The target is a predicted metal-binding, possibly nucleic acid-binding protein from Chthonomonadaceae.

Target sequence: MRLDISEIIREPGKSAHYTVHEPPLVDEDIECTDDIIGQLDFINTGDALLLRGSCDTCVMLPCSRCCTYYQQPVSLVIEEQFELRAISTGPRSLPHIVVVEEDESPIAGKLFDGNVFDLTEMLRQYILLNQPTQPLPPQHKDLCSLCHRRPEEALAELRSEQDIEPSGHPAFARLRELLEEQP

Starting minibinder sequence: GLREIILEAILNEIADSPKYQKLRKRVYKFIMDIQDSIDMSKYENSEHKAKRLYRKLIYDVKKLLVKLRR

Predicted structure:
Amino acid sequence: MRLDISEIIREPGKSAHYTVHEPPLVDEDIECTDDIIGQLDFINTGDALLLRGSCDTCVMLPCSRCCTYYQQPVSLVIEEQFELRAISTGPRSLPHIVVVEEDESPIAGKLFDGNVFDLTEMLRQYILLNQPTQPLPPQHKDLCSLCHRRPEEALAELRSEQDIEPSGHPAFARLRELLEEQP
Amino acid sequence: GLREIILEAILNEIADSPKYQKLRKRVYKFIMDIQDSIDMSKYENSEHKAKRLYRKLIYDVKKLLVKLRR
Repeated sequence: MRLDISEIIREPGKSAHYTVHEPPLVDEDIECTDDIIGQLDFINTGDALLLRGSCDTCVMLPCSRCCTYYQQPVSLVIEEQFELRAISTGPRSLPHIVVVEEDESPIAGKLFDGNVFDLTEMLRQYILLNQPTQPLPPQHKDLCSLCHRRPEEALAELRSEQDIEPSGHPAFARLRELLEEQP
Repeated sequence: GLREIILEAILNEIADSPKYQKLRKRVYKFIMDIQDSIDMSKYENSEHKAKRLYRKLIYDVKKLLVKLRR
């Protein structure tokens, strides 16, 4: 799904609400089993375009101990900010507003192609970010519910990765502290 | 600096166990190679740009991890 946001970026103070209801995303490393459902707001503050929202889905993941597939719920908290820039290419050129997006990743794509937002690409990046690196299904009676082994090492790691609200991802907290400490 | 903060945060996403120590070294090299090509001054005073860079680098690492498990 791609969304033309030209009207939003032209008018400072304009906002739009999009109800997200997308089919299951299937890629070489993502297998959604449920529709992706949530909401996304676009807000033009004048100097910036804000994206705010949340989505929920489920993915099939292989247990890192026994490789048996299980259904893992995934909750996405979307928070993006892009600079809006007025561009003139000559003395008689009409100015136009563009979304500024850095293109530094060799694999992750840009979310914007001109004034067109790529919702599917954003969802792909956020889903993969929120998949655990070592997927483990829940424990039952001190044993893994799939392989029936003691997951003590994996359970400790699962607790640290299975924090239900990863919107405050530890790396972002450290990045915020670094960026704010200099005065 | 910012390079080290991003790198440390990415490596913390990978389990710290003997099973994964070789993988951590490969991820380290992968991220360092990417960061060497980036003008980090674009990100040092912009929290939202730094967060987006981190998010995209985590995505790249997770794509790499899927390929390595095959």

All structures and binding effects here are computed rather than measured, so read each as a prediction.

## Design 1: Leu57

Which way does affinity move when the binder's leucine 57 is mutated to isoleucine? Downward, in the prediction.

Neither side chain at this helix 4 position keeps hold of the target. The binder shifts, and its losses include Lys63's salt bridge to target Asp27 and Arg55's packing against target Tyr126, suggesting an indirect effect.

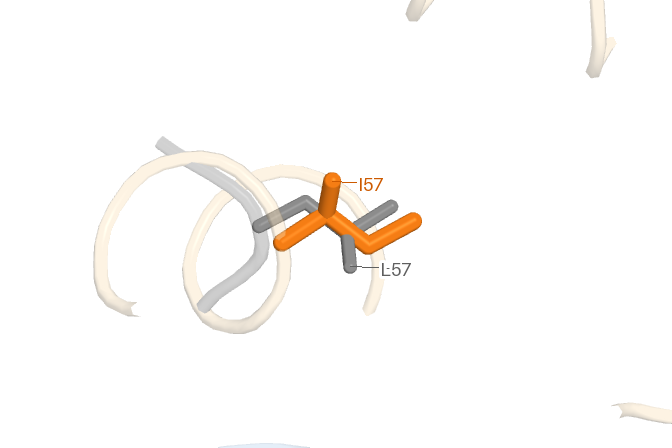
Leucine 57 to isoleucine, with the old binder laid onto the new pose, the old side chain gray and the new one orange; target residues, blue in close-ups, are too distant to appear. In every panel, a dashed line is a polar contact in that particular model; only those that persist from model to model count as bonds in the text.

## Design 2: Ile58

With isoleucine 58 to leucine, does the binder become less sticky toward the target? No, it is predicted to become stickier, and this design becomes the baseline.

Both side chains rest against target Leu129 from helix 4. Leucine branches farther from the backbone and generally suits helices better, which may outweigh the polar contacts lost with target Asp27 and Glu28 as the binder moves.

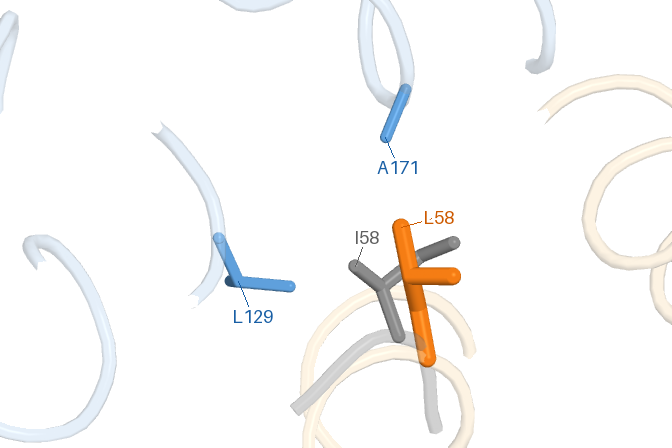
Isoleucine 58 to leucine, beside target Leu129 and Ala171.

## Design 3: Asp60

Does aspartate 60 to phenylalanine weaken or strengthen the association? It is predicted to do neither appreciably, so aspartate stays.

On helix 4, binder Asp60 touches target Ile107 and hydrogen-bonds to the backbone of target Ala108. Phenylalanine keeps the first contact and trades the second for packing against target Leu175. The gains and losses may cancel.

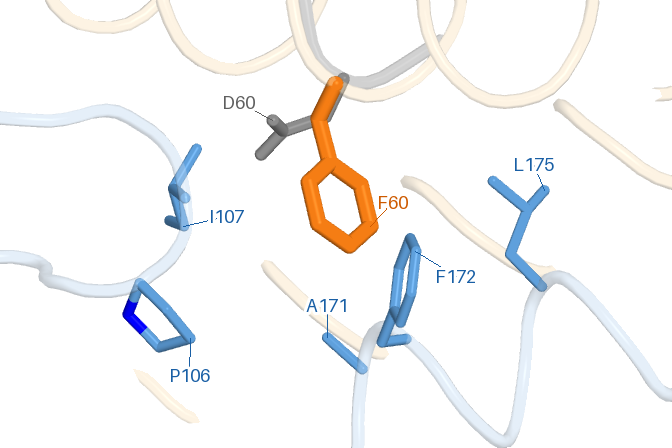
Aspartate 60 to phenylalanine, with the old binder overlaid on the new pose, near target Pro106, Ile107 and Leu175.

## Design 4: Tyr54

What does tyrosine 54 to lysine do to affinity? It sharply reduces the predicted affinity.

Neither helix 4 residue touches the target consistently here, but the binder moves, separating its Leu58 from target Leu129 and its Tyr43 from target Glu102. The aromatic ring may support the binding arrangement in a way that a flexible, charged chain cannot.

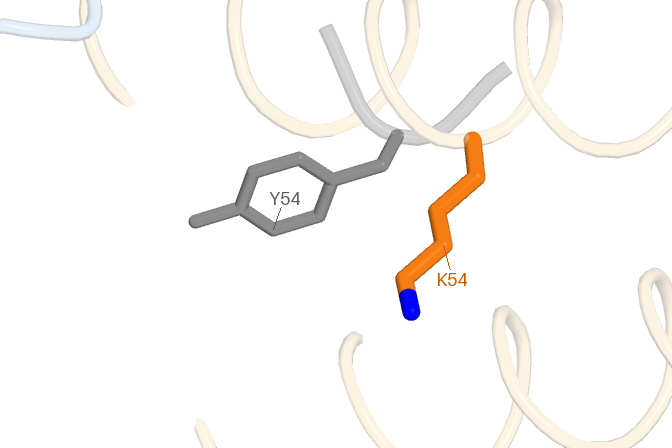
Tyrosine 54 to lysine, with the old binder overlaid on the new pose and no target residue in range.

## Design 5: Leu58

In which direction does leucine 58 to tyrosine move affinity? Far downward, according to the prediction.

Binder Leu58 lies against target Leu129. Tyrosine keeps that contact and also reaches target Phe172, Leu175 and Arg176 in an altered pose. More contact need not mean a better fit: the large, polar-tipped ring may prevent helix 4 from seating well.

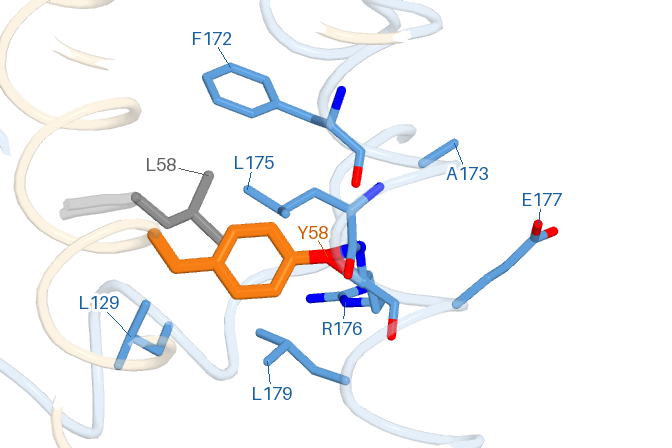
Leucine 58 to tyrosine, among target Leu129, Phe172, Leu175 and Arg176.

## Design 6: Val66

Does valine 66 to proline make the binder less sticky? Yes, it is predicted to be much less sticky.

Binder Val66 sits against target Asp29, whereas proline finds no lasting partner. Binder Ile38 and Tyr43 also let go of target Glu104. Proline lacks the backbone hydrogen-bond donor a helix needs, so it probably distorts the end of helix 4.

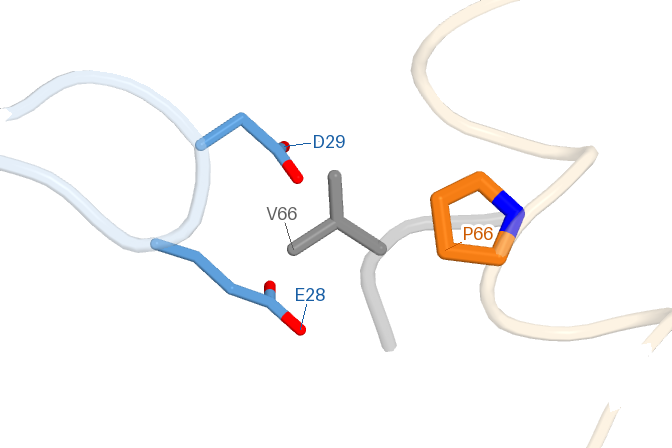
Valine 66 to proline, near target Glu28 and Asp29.

## Design 7: Arg52

Is the association weakened or strengthened by arginine 52 to histidine? The modelled association is greatly weakened.

From helix 4, binder Arg52 forms salt bridges with target Glu80 and Glu102, hydrogen-bonds to the target's Gln81 backbone and leans on its Phe82. Histidine retains only the Phe82 contact. Shorter and mostly uncharged, it seems unable to span this acidic patch.

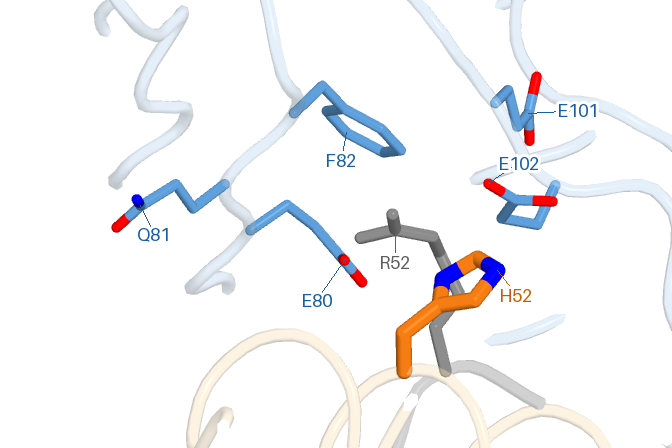
Arginine 52 to histidine, with target Glu80, Gln81, Phe82 and Glu102.

## Design 8: Pro18

What happens to affinity with proline 18 to methionine? The predicted affinity stays about level, and proline is kept.

Binder Pro18, in helix 2, only grazes target Gln134, and methionine makes no persistent contact. Little appears to be at stake in the exchange.

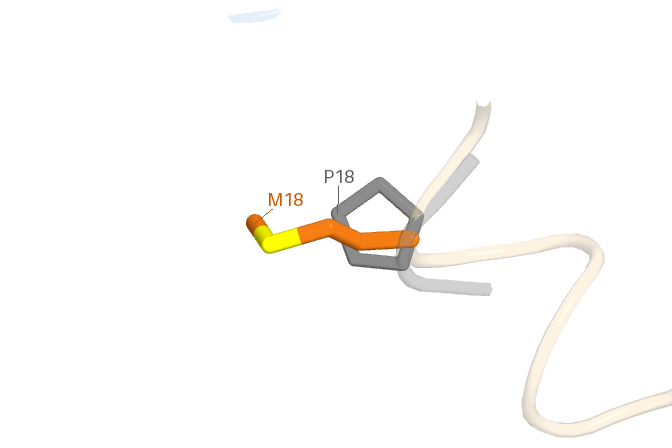
Proline 18 to methionine, with the old binder overlaid on the new pose and no target residue near enough to draw.

## Design 9: Arg52

Which way does affinity go with arginine 52 to methionine? Steeply downward, as modelled.

Methionine merely brushes target Glu80, giving up arginine's salt bridges and its hydrogen bond to the target backbone. The shifted binder pairs its Lys51 with target Glu79, but this does not compensate. Length without positive charge appears insufficient here.

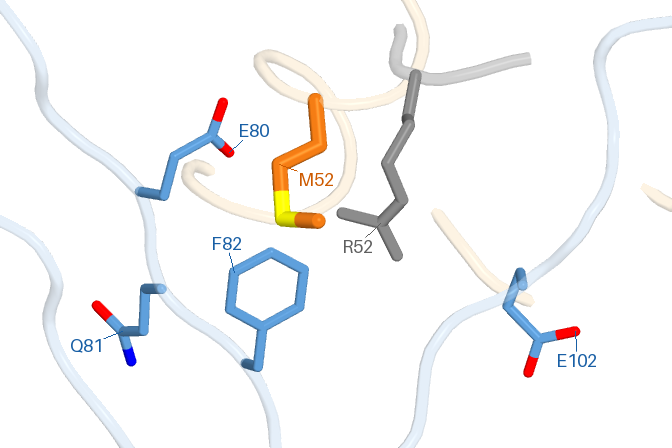
Arginine 52 to methionine, with target Glu80, Gln81, Phe82 and Glu102.

## Design 10: Lys51

With lysine 51 to glutamate, is the binder less sticky? No, it is predicted to be about equally sticky, and the baseline stands.

Binder Lys51, on helix 4, has no stable target partner, and glutamate only skims target Phe172. Such slight involvement may explain why reversing the charge is tolerated.

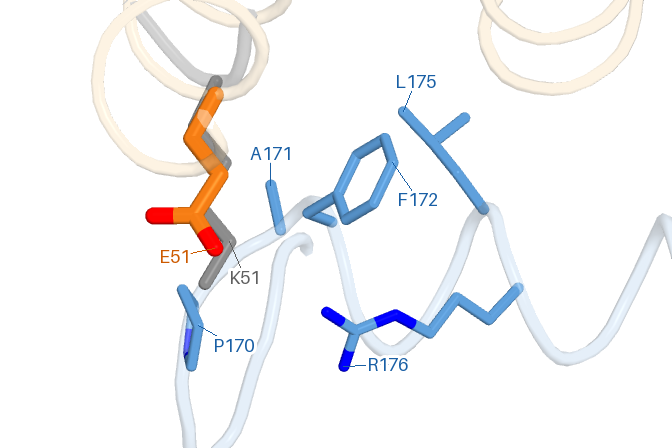
Lysine 51 to glutamate, near target Ala171, Phe172 and Leu175.

## Design 11: Lys19

Does lysine 19 to glutamate weaken or strengthen the association? It strengthens the predicted association and joins Leu58 in the baseline.

In helix 2, lysine makes no sustained target contact, while glutamate just reaches target Thr133. The binder also repositions, but so faint a contact does not explain the gain.

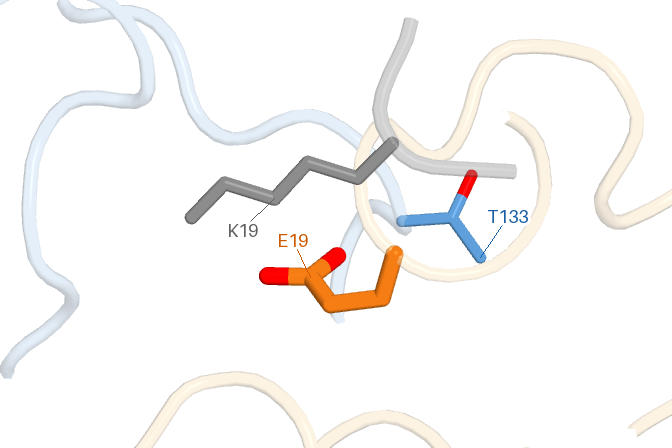
Lysine 19 to glutamate, with the old binder overlaid on the new pose, beside target Thr133.

## Design 12: Asp16

What does aspartate 16 to valine do to affinity? It greatly reduces the computed affinity.

Asp16, in a binder loop, hydrogen-bonds to target Thr133. Valine's side chain cannot, and only grazes target Gln162 and Arg174 in a changed pose. Contacts rearrange along helix 4 too, suggesting that the lost bond helps position the binder.

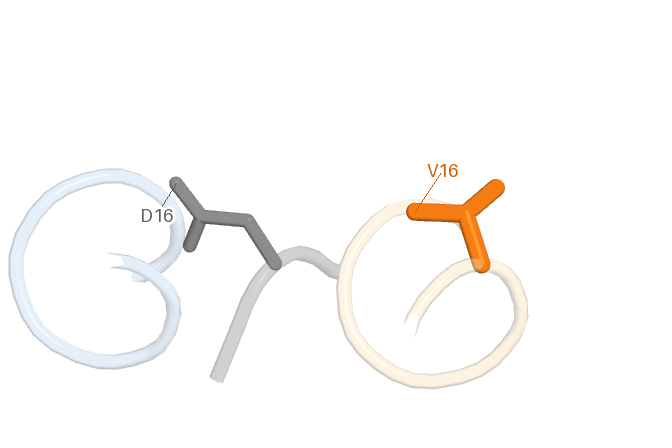
Aspartate 16 to valine, with the old binder overlaid on the new pose and no target residue close enough to show.

## Design 13: His48

In which direction does affinity move with histidine 48 to threonine? Far downward, by prediction.

Binder His48, on helix 4, rests against target Gln81 and hydrogen-bonds to its backbone. Threonine may be too short to do the same, but this design cannot be placed reliably on the target, so its contacts are uncertain.

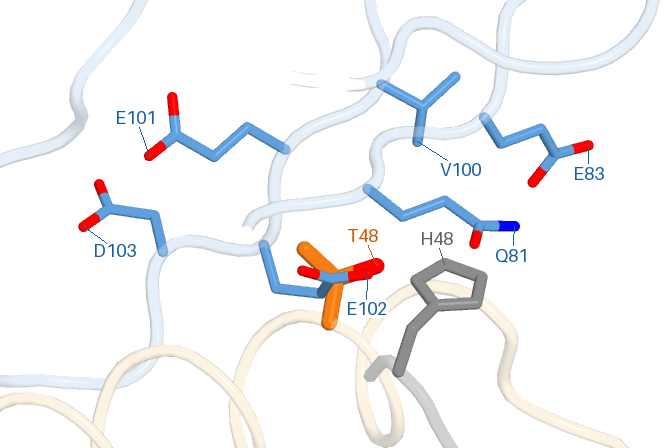
Histidine 48 to threonine, with the variant laid onto the earlier design's pose, near target Gln81, Glu83 and Glu102.

## Design 14: Asp60

Does aspartate 60 to serine leave the binder less sticky? No, it is predicted to be stickier, and Ser60 enters the baseline alongside Glu19 and Leu58.

Aspartate hydrogen-bonds to the target's Ser105 and Ala108 backbone and touches its Ile107. Serine only brushes target Pro106, Ile107 and Ala108, while binder Lys56 settles against Ile107. Since the uncharged phenylalanine brings no gain, serine's small size may be what helps beside this target loop.

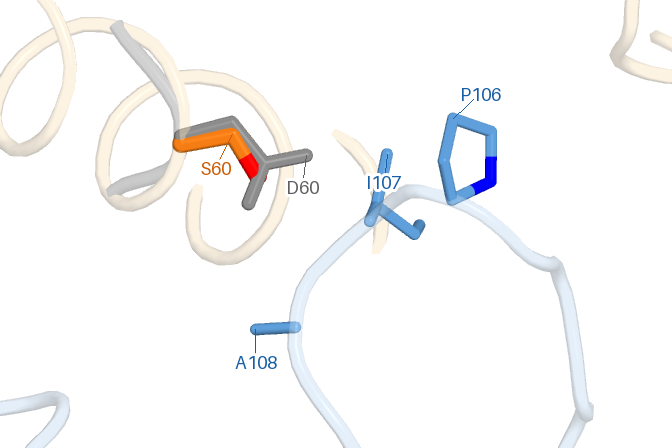
Aspartate 60 to serine, with the old binder overlaid on the new pose, beside target Pro106, Ile107 and Ala108.

## Design 15: Ser17

Does serine 17 to glutamine weaken or strengthen the association? It weakens it in the prediction.

Both residues touch target Thr133 from a binder loop. The pose changes, perhaps to accommodate the longer side chain, but the contacts offer no clear reason for the loss.

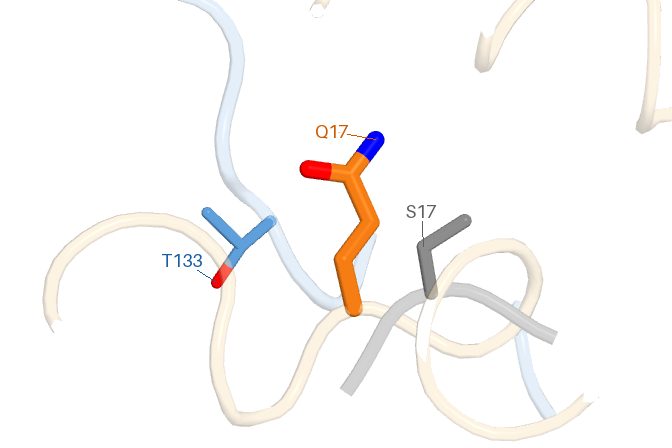
Serine 17 to glutamine, next to target Thr133.

## Design 16: Arg55

How does arginine 55 to leucine affect affinity? It leaves the predicted affinity roughly unchanged, so arginine remains.

On helix 4, binder Arg55 bonds to the target's Glu79 backbone, forms a salt bridge with its Glu80 and lies against its Tyr126, Leu129 and Phe172. Leucine keeps only Leu129. Binder Arg52 changes partners and binder Lys49 gains a salt bridge to target Glu102, which may offset the losses.

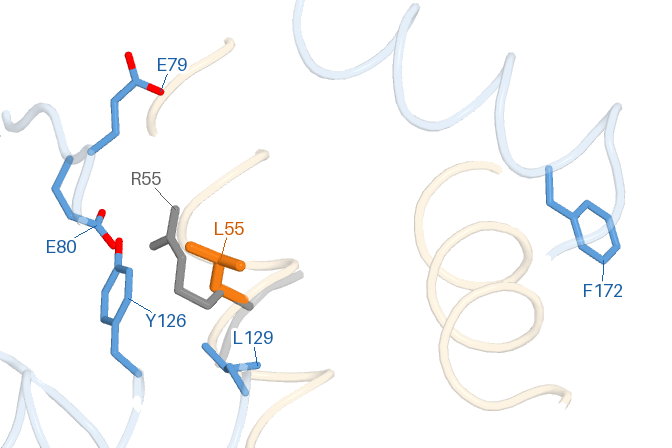
Arginine 55 to leucine, among target Glu79, Glu80, Tyr126, Leu129 and Phe172.

## Design 17: Arg52

Which way does arginine 52 to tyrosine send affinity? Sharply downward, as computed.

Arginine's salt bridges to target Glu80 and Glu102 disappear. In a shifted pose, tyrosine bonds to the target's Ile107 backbone and nestles against residues including its Gln125, Leu128 and Leu129. As with histidine and methionine, nothing seems to replace the charge pairing.

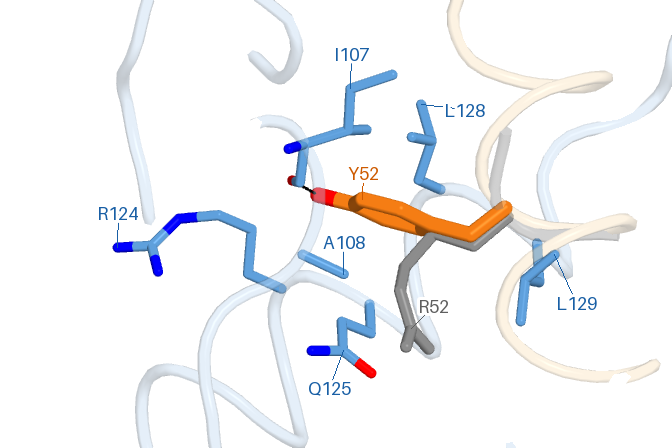
Arginine 52 to tyrosine, with the old binder overlaid on the new pose, among target Ile107, Ala108, Gln125, Leu128 and Leu129.

## Design 18: Ser37

With serine 37 to asparagine, does the binder become less sticky? No, it is expected to be about as sticky, and serine stays.

Binder Ser37, in helix 3, scarcely reaches target Pro106, and asparagine holds no regular contact. The position appears peripheral.

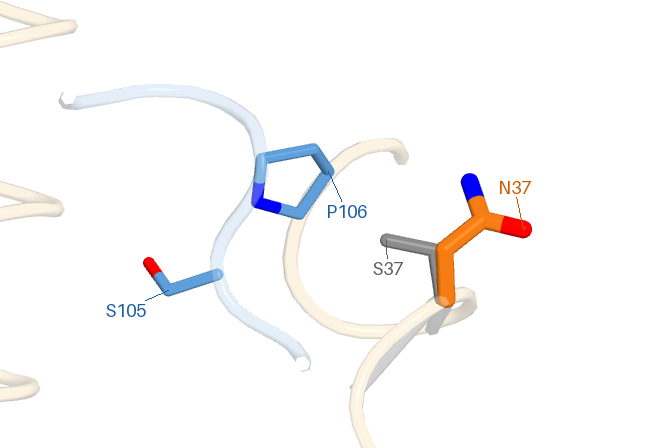
Serine 37 to asparagine, near target Ser105 and Pro106.

## What the predictions favor

Design 14 is the best overall, with far better predicted binding than the start. It carries lysine 19 to glutamate, isoleucine 58 to leucine and aspartate 60 to serine.

Final sequence: GLREIILEAILNEIADSPEYQKLRKRVYKFIMDIQDSIDMSKYENSEHKAKRLYRKLLYSVKKLLVKLRR

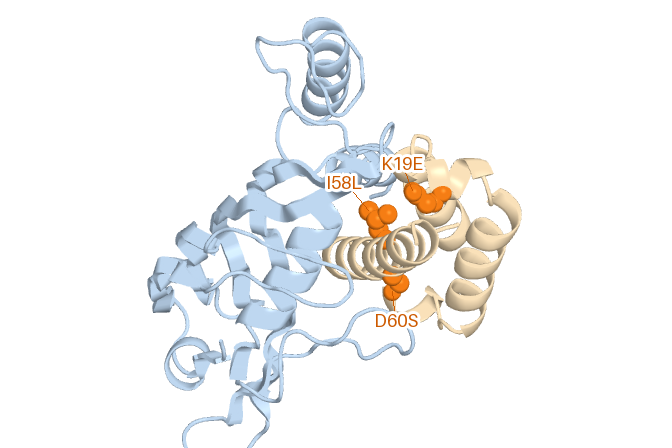
The whole final complex, with the target pale blue, the binder pale orange and side chains that differ from the start as orange spheres.

The binder's helix 4 carries most of the modelled interface. The predictions favor arginine at position 52, bridging target Glu80 and Glu102, and histidine at 48, against target Gln81. Binder Lys49, Lys56 and Lys63 meet other acidic residues, while binder Tyr59 and Lys62 cover target Leu128 and Leu129, although these positions are untested.

They also favor leucine at binder position 58 against target Leu129, a small serine at 60, and tyrosine at 54, which in the final complex touches target Ala171, Phe172 and Leu175. Near target Thr133, they prefer the binder's hydrogen-bonding Asp16, compact Ser17 and acidic Glu19. Binder positions 18, 37, 51 and 55 tolerate the mutations tried.

For predicted affinity, the binder changes to avoid are loss of the positive charge at 52, a bulky ring at 58, proline at 66, lysine at 54, threonine at 48 and valine at 16, along with the less costly isoleucine at 57 and glutamine at 17.